Side-chain swaps in a minibinder against a DUF3224 protein

The target is a DUF3224 domain-containing protein from Actinomycetota.

Target sequence: MASEGARLYRPGHACARHRASEGRPGDRRPTGRVARPRRQRRRTACVVPRASATFVNTSYDEEPYDDRDGTVLGRIHIARTFTGDLEGESSAELLTARTETGAAAYVALDRIAGRLRDRAGSFVLAHHGTITAAGSENAASVVPDSGTGELAGLRGRGSISVAEDGTHVLMLDYEFDR

Starting binder: GKEEMERKVEELYEEIKREMKNMSPEEFQRKFEEFMELSSKFGRENPGSPAGSIMEDFELNEMFQNVQRKRRRQ

Co-folded model of the target and the binder:
């Protein structure tokens, strides 16, 4: 999963999209010299804010519901607390499958309530992962239109990683659709 | 018994976590495969136990991916 949100080298998140392209701005009087490629142009379209938050599980409850043919299906309820660029709490429901070899997968809906940077509200992440002995991957996205309060219009994609010390980190590239 | 197998799963998890910084990718893969088999057997026979959760498998693999990434960036 690569949430590689393109980091377009520009500083400032101005997304200067309103201007006139370019064009001729009419021309205003020169306020300076030539404009070198600057930080600005890429702001409008290419820079996606990125949030990083750590989290811990504050409760965990797992229950199998189907154990047939070598693959066990289950449900997991997890409560979490996030700190960092996202601060708040969440309740996640997962459905899982685990096979005889240990290969496994989960899908999840995680309702998060709190504050993303300076905006308060709630939203839902849809999340999934798979793992085999050869490796794992996971991906998450904000359920469109699930944002409430100051998070109305939130869209985003992200993933979870785990640091060497076991700390779980959610990375989220996000924007608001206004 | 159940308690003895649970302890073996937990011990292998902690061993891998403790030693992964010094493992090559191949050494990790062998130990991880061993853990996945043991964890899966325990979890299927003992549903609801915290040991044997698939989340531990994801945790160990993602921790090792982070170790690998750090080696390349450092």
């Amino acid at each position: 999963m690569a949430s590689e949100g393109a980091r377009l080298y520009r500083p400032g998140h101005a997304c200067a999209r309103h201007r006139a392209s370019e064009g001729r701005p009419g021309d205003r009087r020169p306020t300076g010299r030539v404009a070198r490629p600057r930080r600005q142009r890429r702001r409008t379209a290419c820079v996606v804010p990125r949030a990083s938050a750590t989290f811990v599980n504050t409760s965990y409850d797992e229950e199998p519901y189907d154990d047939r043919d070598g693959t066990v299906l289950g449900r997991i309820h997890i409560a979490r607390t996030f700190t960092g660029d996202l601060e708040g709490e969440s309740s996640a429901e997962l459905l899982t499958a685990r096979t005889e070899t240990g290969a496994a997968a989960y899908v999840a809906l995680d309702r998060i309530a709190g504050r993303l940077r300076d905006r308060a509200g709630s939203f839902v992440l849809a999340h999934h992962g798979t793992i085999t002995a050869a490796g794992s991957e996971n991906a998450a996205s904000v359920v469109p239109d699930s944002g409430t309060g100051e998070l109305a219009g939130l869209r985003g994609r992200g993933s979870i990683s785990v640091a060497e010390d076991g700390t779980h980190v959610l990375m989220l590239d996000y924007e608001f659709d206004r | 018994g159940k308690e003895e197998m649970e302890r073996k799963v937990e011990e292998l998890y902690e061993e891998i976590k403790r030693e992964m910084k010094n493992m090559s990718p191949e050494e990790f893969q062998r130990k991880f495969e061993e853990f996945m088999e043991l964890s899966s057997k325990f979890g299927r026979e003992n549903p609801g136990s915290p040991a044997g959760s698939i989340m531990e498998d994801f945790e160990l693999n993602e921790m090792f991916q982070n170790v690998q990434r750090k080696r390349r960036r450092q």

All structures and effects on binding described here are computed, not measured.

1. What does Glu37Arg do in the binder's second helix? Prediction: It is tolerated, and the starting design remains the running best. Either side chain only grazes target Thr101, which may explain why reversing the charge matters little. Binder Ser39 loses a backbone hydrogen bond to target Arg98 without evident cost.

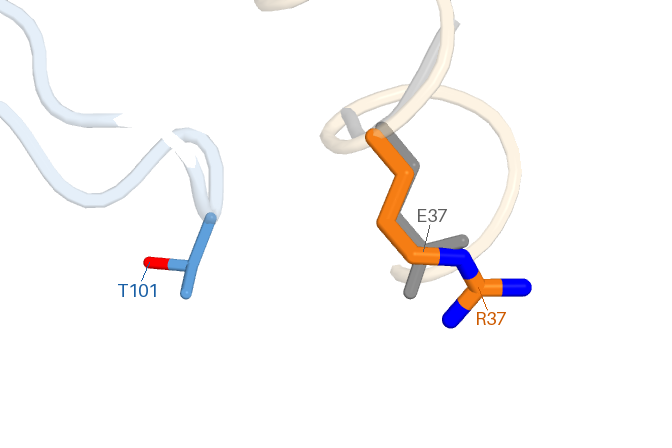
Glu37Arg beside target Thr101, with the old side chain gray, the new one orange and target residues blue. These views use one predicted model apiece and draw its polar contacts as dashes; some don't hold up in repeat predictions, and the text doesn't count them.

2. How does Phe58Val/Glu62Lys fare in the third helix? Prediction: It ranks far lower, with no reliable docking. Binder Phe58 lies against target Tyr106, Gly129, Thr130, Ile131 and Ser136, a patch valine is probably too small to cover. Binder Glu62, beside target Val162, also reverses charge, so either swap could be responsible.

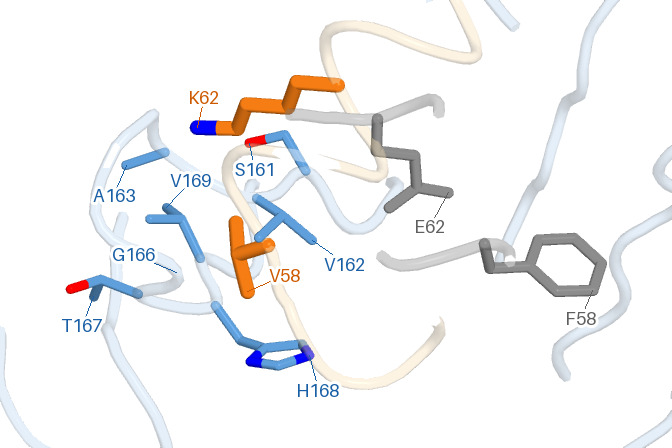
Phe58Val/Glu62Lys, overlaid on the earlier pose, near target Val162 and His168.

3. Does the loop swap Lys21Leu matter? Prediction: The ranking hardly moves. Leucine gives up lysine's salt bridge with target Glu164 and only brushes that residue, while binder Ser39 again loses its bond to target Arg98. This salt bridge appears dispensable.

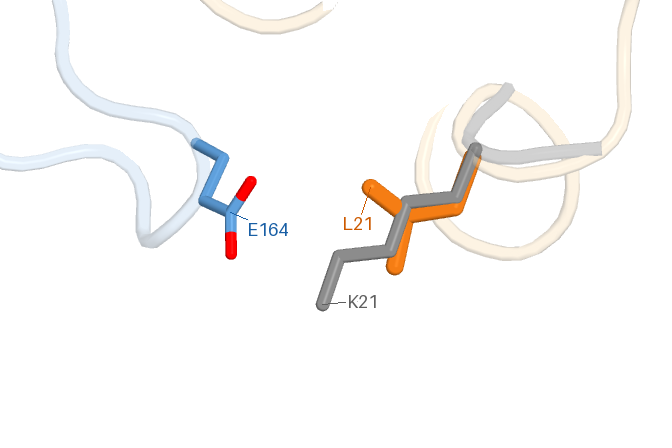
Lys21Leu near target Glu164, with the old binder overlaid on the new pose.

4. What follows from Pro50Asn/Glu59Asp? Prediction: The variant comes out ahead and becomes the running best. Loop position 50 makes no lasting target contact before or after. In the third helix, the shorter Asp59 keeps glutamate's contact with target His168 and adds a hydrogen bond to it. That may outweigh the contacts binder Ser39 and Ile54 lose with target Arg98, though neither swap is tested alone.

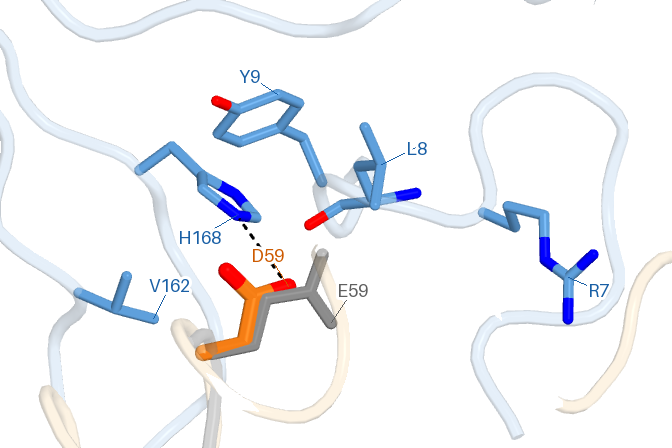
Glu59Asp with target His168 and Val162.

5. What about Gln29Met/Glu62Phe? Prediction: The modelled interface deteriorates sharply, leaving the binder's placement uncertain. Binder Gln29 in the second helix rests against target Ala133, and binder Glu62 against target Val162. Both become nonpolar. This second setback involving position 62 hints that glutamate suits it, but both come with another swap.

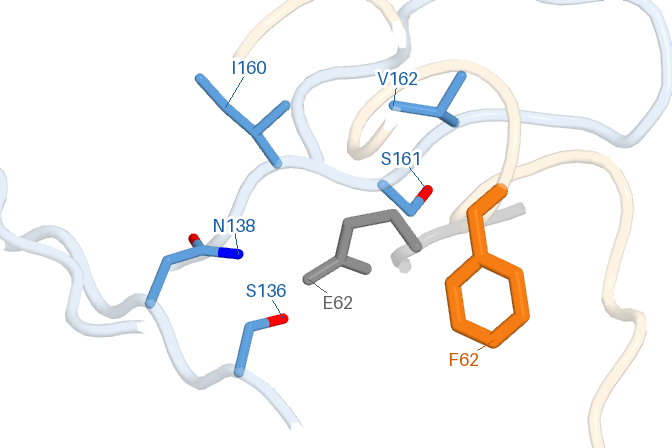
Glu62Phe, overlaid on the earlier pose, near target Ser136, Asn138 and Val162.

6. How does the first helix take Tyr13Trp? Prediction: Predicted binding is much weaker, and no convincing complex emerges. Tyr13 has no stable target contact, so the interface does not explain this. The larger ring might disturb the binder's own fold.

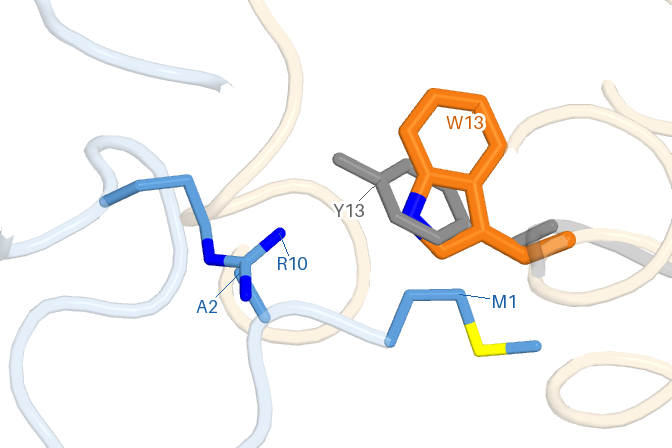
Tyr13Trp, overlaid on the earlier pose, with target Met1, Ala2 and Arg10.

7. Where does Met36Ile/Val67Lys rank? Prediction: Far lower, without a dependable binding position. Binder Met36 in the second helix fits against target Gly102, Thr132 and Ala133, where branched isoleucine may sit less comfortably than flexible methionine. Binder Val67 in the third helix touches target Glu164. Lysine would complement that charge, yet the pair fares poorly, and the blame cannot be divided.

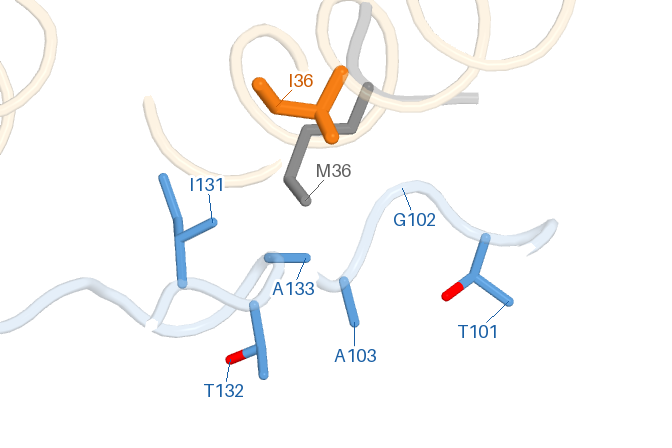
Met36Ile, overlaid on the earlier pose, near target Gly102, Thr132 and Ala133.

8. What is the effect of Lys17Ala in the first helix? Prediction: It is severely damaging, and the docking becomes unreliable. Lys17 only skims target Glu164 and Asp165. Its charge may help attract this acidic loop, but such light contact hardly explains so large a drop.

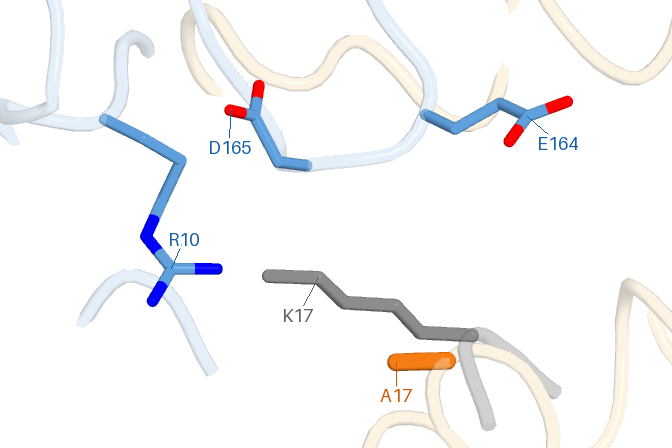
Lys17Ala, overlaid on the earlier pose, near target Glu164 and Asp165.

9. How does Glu10Asp/Ala51Gly compare? Prediction: It falls far behind, with no settled pose. Neither binder residue, Glu10 in the first helix or Ala51 in a loop, consistently touches the target, so contacts offer no explanation. Aspartate favors helices less and glycine adds flexibility, so either might loosen the fold.

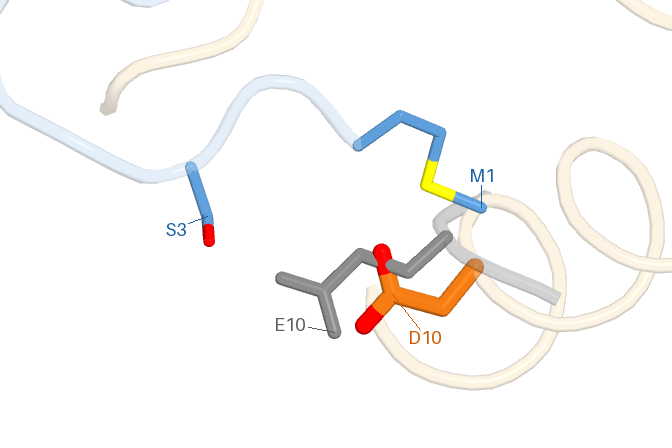
Glu10Asp, overlaid on the earlier pose, with target Met1 and Ser3.

10. What comes of Gly43Gln/Ser53Asp? Prediction: Predicted binding is essentially unchanged, and the running best stays. In the second helix, Gln43 keeps glycine's faint contact with target Arg98 and just reaches target Glu62. In the loop, Asp53 still lies against target Tyr60 but lacks serine's hydrogen bond to it. The effects may be small or may cancel.

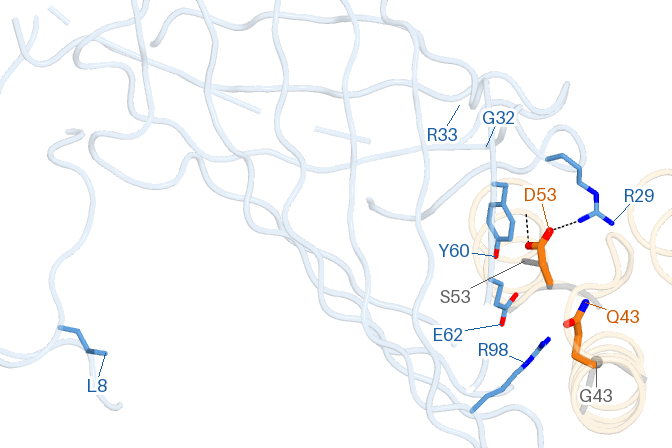
Gly43Gln/Ser53Asp with target Tyr60, Glu62 and Arg98.

11. How does Phe32Tyr/Ile54His perform? Prediction: It ranks much lower, and the binder cannot be placed with confidence. Binder Phe32 in the second helix covers target Ile131 and Ala133, while binder Ile54 in the third meets target Thr96 and Ala104. Both swaps bring polar groups into largely nonpolar contacts, and either could be the cause.

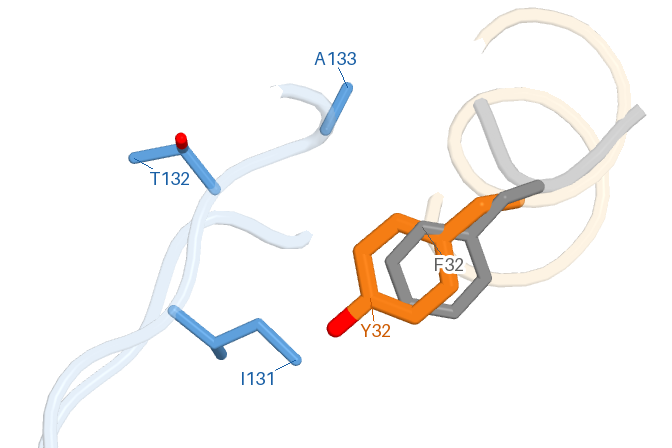
Phe32Tyr, overlaid on the earlier pose, beside target Ile131, Thr132 and Ala133.

12. What happens to the third helix with Asp57Met/Phe58Pro? Prediction: The variant is heavily damaging and yields no trustworthy complex. Methionine cannot replace binder Asp57's salt bridge with target Arg98. Proline removes the ring lying against target Tyr106 and Ile131, and may also kink the helix. Their separate effects are unknown.

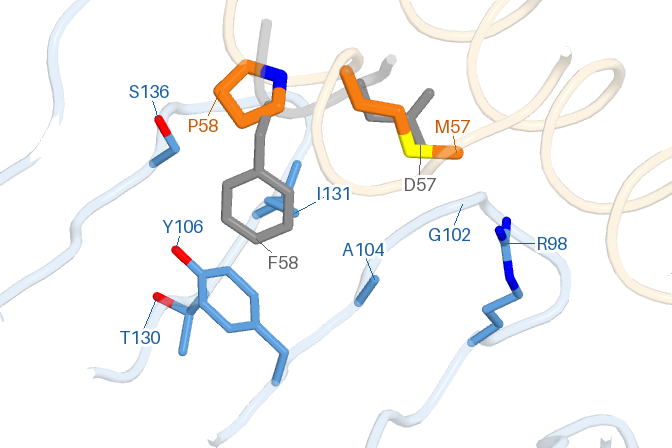
Asp57Met/Phe58Pro near target Arg98, Tyr106 and Ile131.

13. And Phe32Leu/Met55Glu? Prediction: The modelled interface is far poorer, its geometry left in doubt. Leucine offers target Ile131 and Ala133 less surface than binder Phe32 does. In the third helix, glutamate puts a charge where binder Met55 meets the ring of target Tyr106. Either change could spoil the hydrophobic packing.

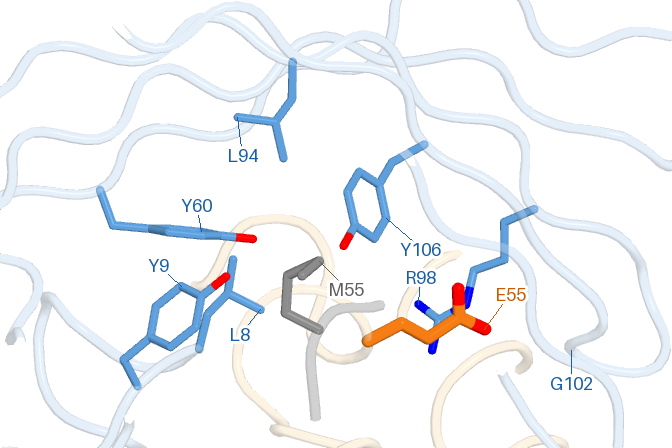
Met55Glu, overlaid on the earlier pose, near target Tyr60, Leu94 and Tyr106.

14. What does Ser40Ala/Asn61Ser bring? Prediction: Predicted binding is stronger, making this the running best. In the second helix, Ala40 stays against target Arg98 but gives up serine's hydrogen bond to the backbone of target Thr99. In the third, Ser61 loses asparagine's packing with target Gly135 and Ser136, keeps a hydrogen bond to Ser136 and adds one to its backbone. Binder Met36 now reaches target Ile131, and binder Glu62 bonds to target Ser136. Smaller side chains may allow a closer fit, though neither swap can be credited alone.

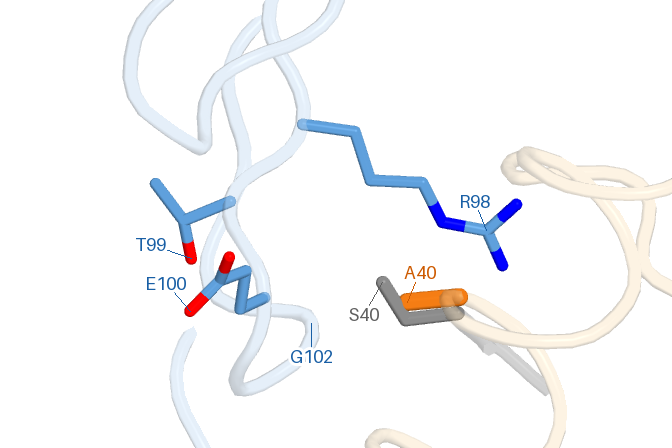
Ser40Ala with target Arg98, Thr99 and Glu100.

15. How does Gly43Lys fare in the second helix? Prediction: It ranks higher and is carried forward. Glycine has no persistent target contact here, whereas lysine lies against target Glu62. Binder Ser53 gains a hydrogen bond to that glutamate, and binder Gln29 meets target Ala134. Lysine's reach and positive charge plausibly suit this acidic spot, which neutral glutamine only grazes in variant 10.

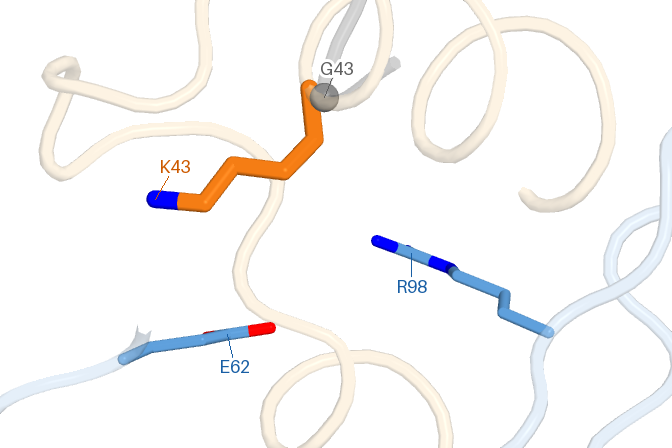
Gly43Lys with target Glu62 and Arg98.

16. What results from Glu33Gln/Lys43Pro? Prediction: It comes out far behind, with no credible docked arrangement. Binder Glu33 touches target Ala133, and glutamine keeps its size while removing its charge. Proline removes lysine's reach to target Glu62 and probably distorts the second helix, making it the likelier, though unproven, cause.

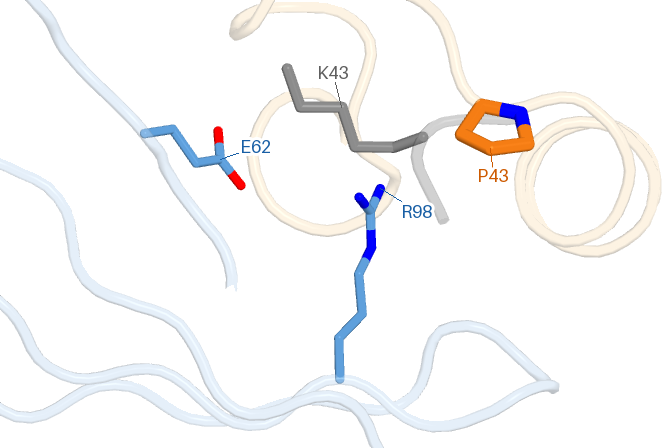
Lys43Pro, overlaid on the earlier pose, near target Glu62 and Arg98.

17. What does Ile54Thr do in the third helix? Prediction: It ranks about level, so the running best is kept. Threonine loses isoleucine's packing with target Thr96 and Ala104, stays against target Arg98, and forms hydrogen bonds with that arginine and target Glu62. Binder Met55 gains a backbone bond to target Tyr60, while binder Ser53 loses its bond to target Glu62. Polar gains seem to offset the lost packing.

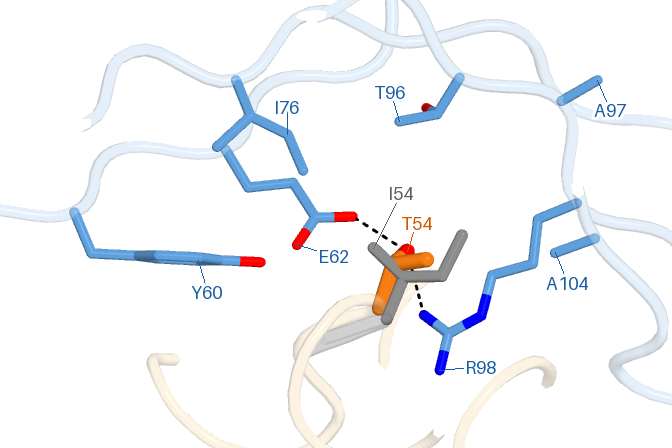
Ile54Thr among target Glu62, Thr96, Arg98 and Ala104.

The overall best is variant 15, carrying Ser40Ala/Gly43Lys/Pro50Asn/Glu59Asp/Asn61Ser. It ranks far higher than the start, with a confidently modelled interface.

Final binder: GKEEMERKVEELYEEIKREMKNMSPEEFQRKFEEFMELSAKFKRENPGSNAGSIMEDFDLSEMFQNVQRKRRRQ

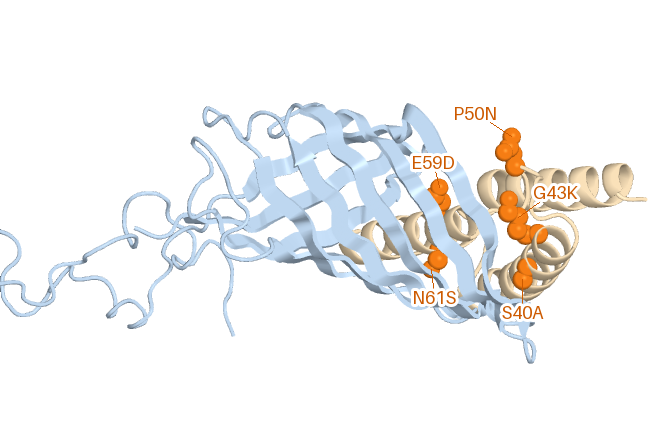
The final complex, with the target pale blue, the binder pale orange and side chains differing from the start as orange spheres.

What does this target want from a binder? The predictions favor hydrophobic contacts from the second and third helices: binder Phe58 against target Tyr106 and Ile131, Phe32 and Met36 against target Ile131 and Ala133, and Met55 against target Tyr60 and Ile76. Position 54 accepts isoleucine or hydrogen-bonding threonine.

Around these, they favor small Ala40 and well-matched polar residues. Binder Lys43 meets target Glu62, Asp57 pairs with target Arg98, Asp59 bonds to target His168, and Ser61 and Glu62 bond to target Ser136. Binder Arg44 forms salt bridges with target Asp67 and Glu100, and Lys70 with target Glu164, though neither position is varied.

The predictions disfavor helix prolines, shrinking Phe58, charging position 55, and replacing binder Phe32, Met36 or Glu62, although all this evidence comes from paired swaps. Tyr13 and Lys17 are also best kept: despite little or no target contact, a single swap at either is predicted to be very damaging.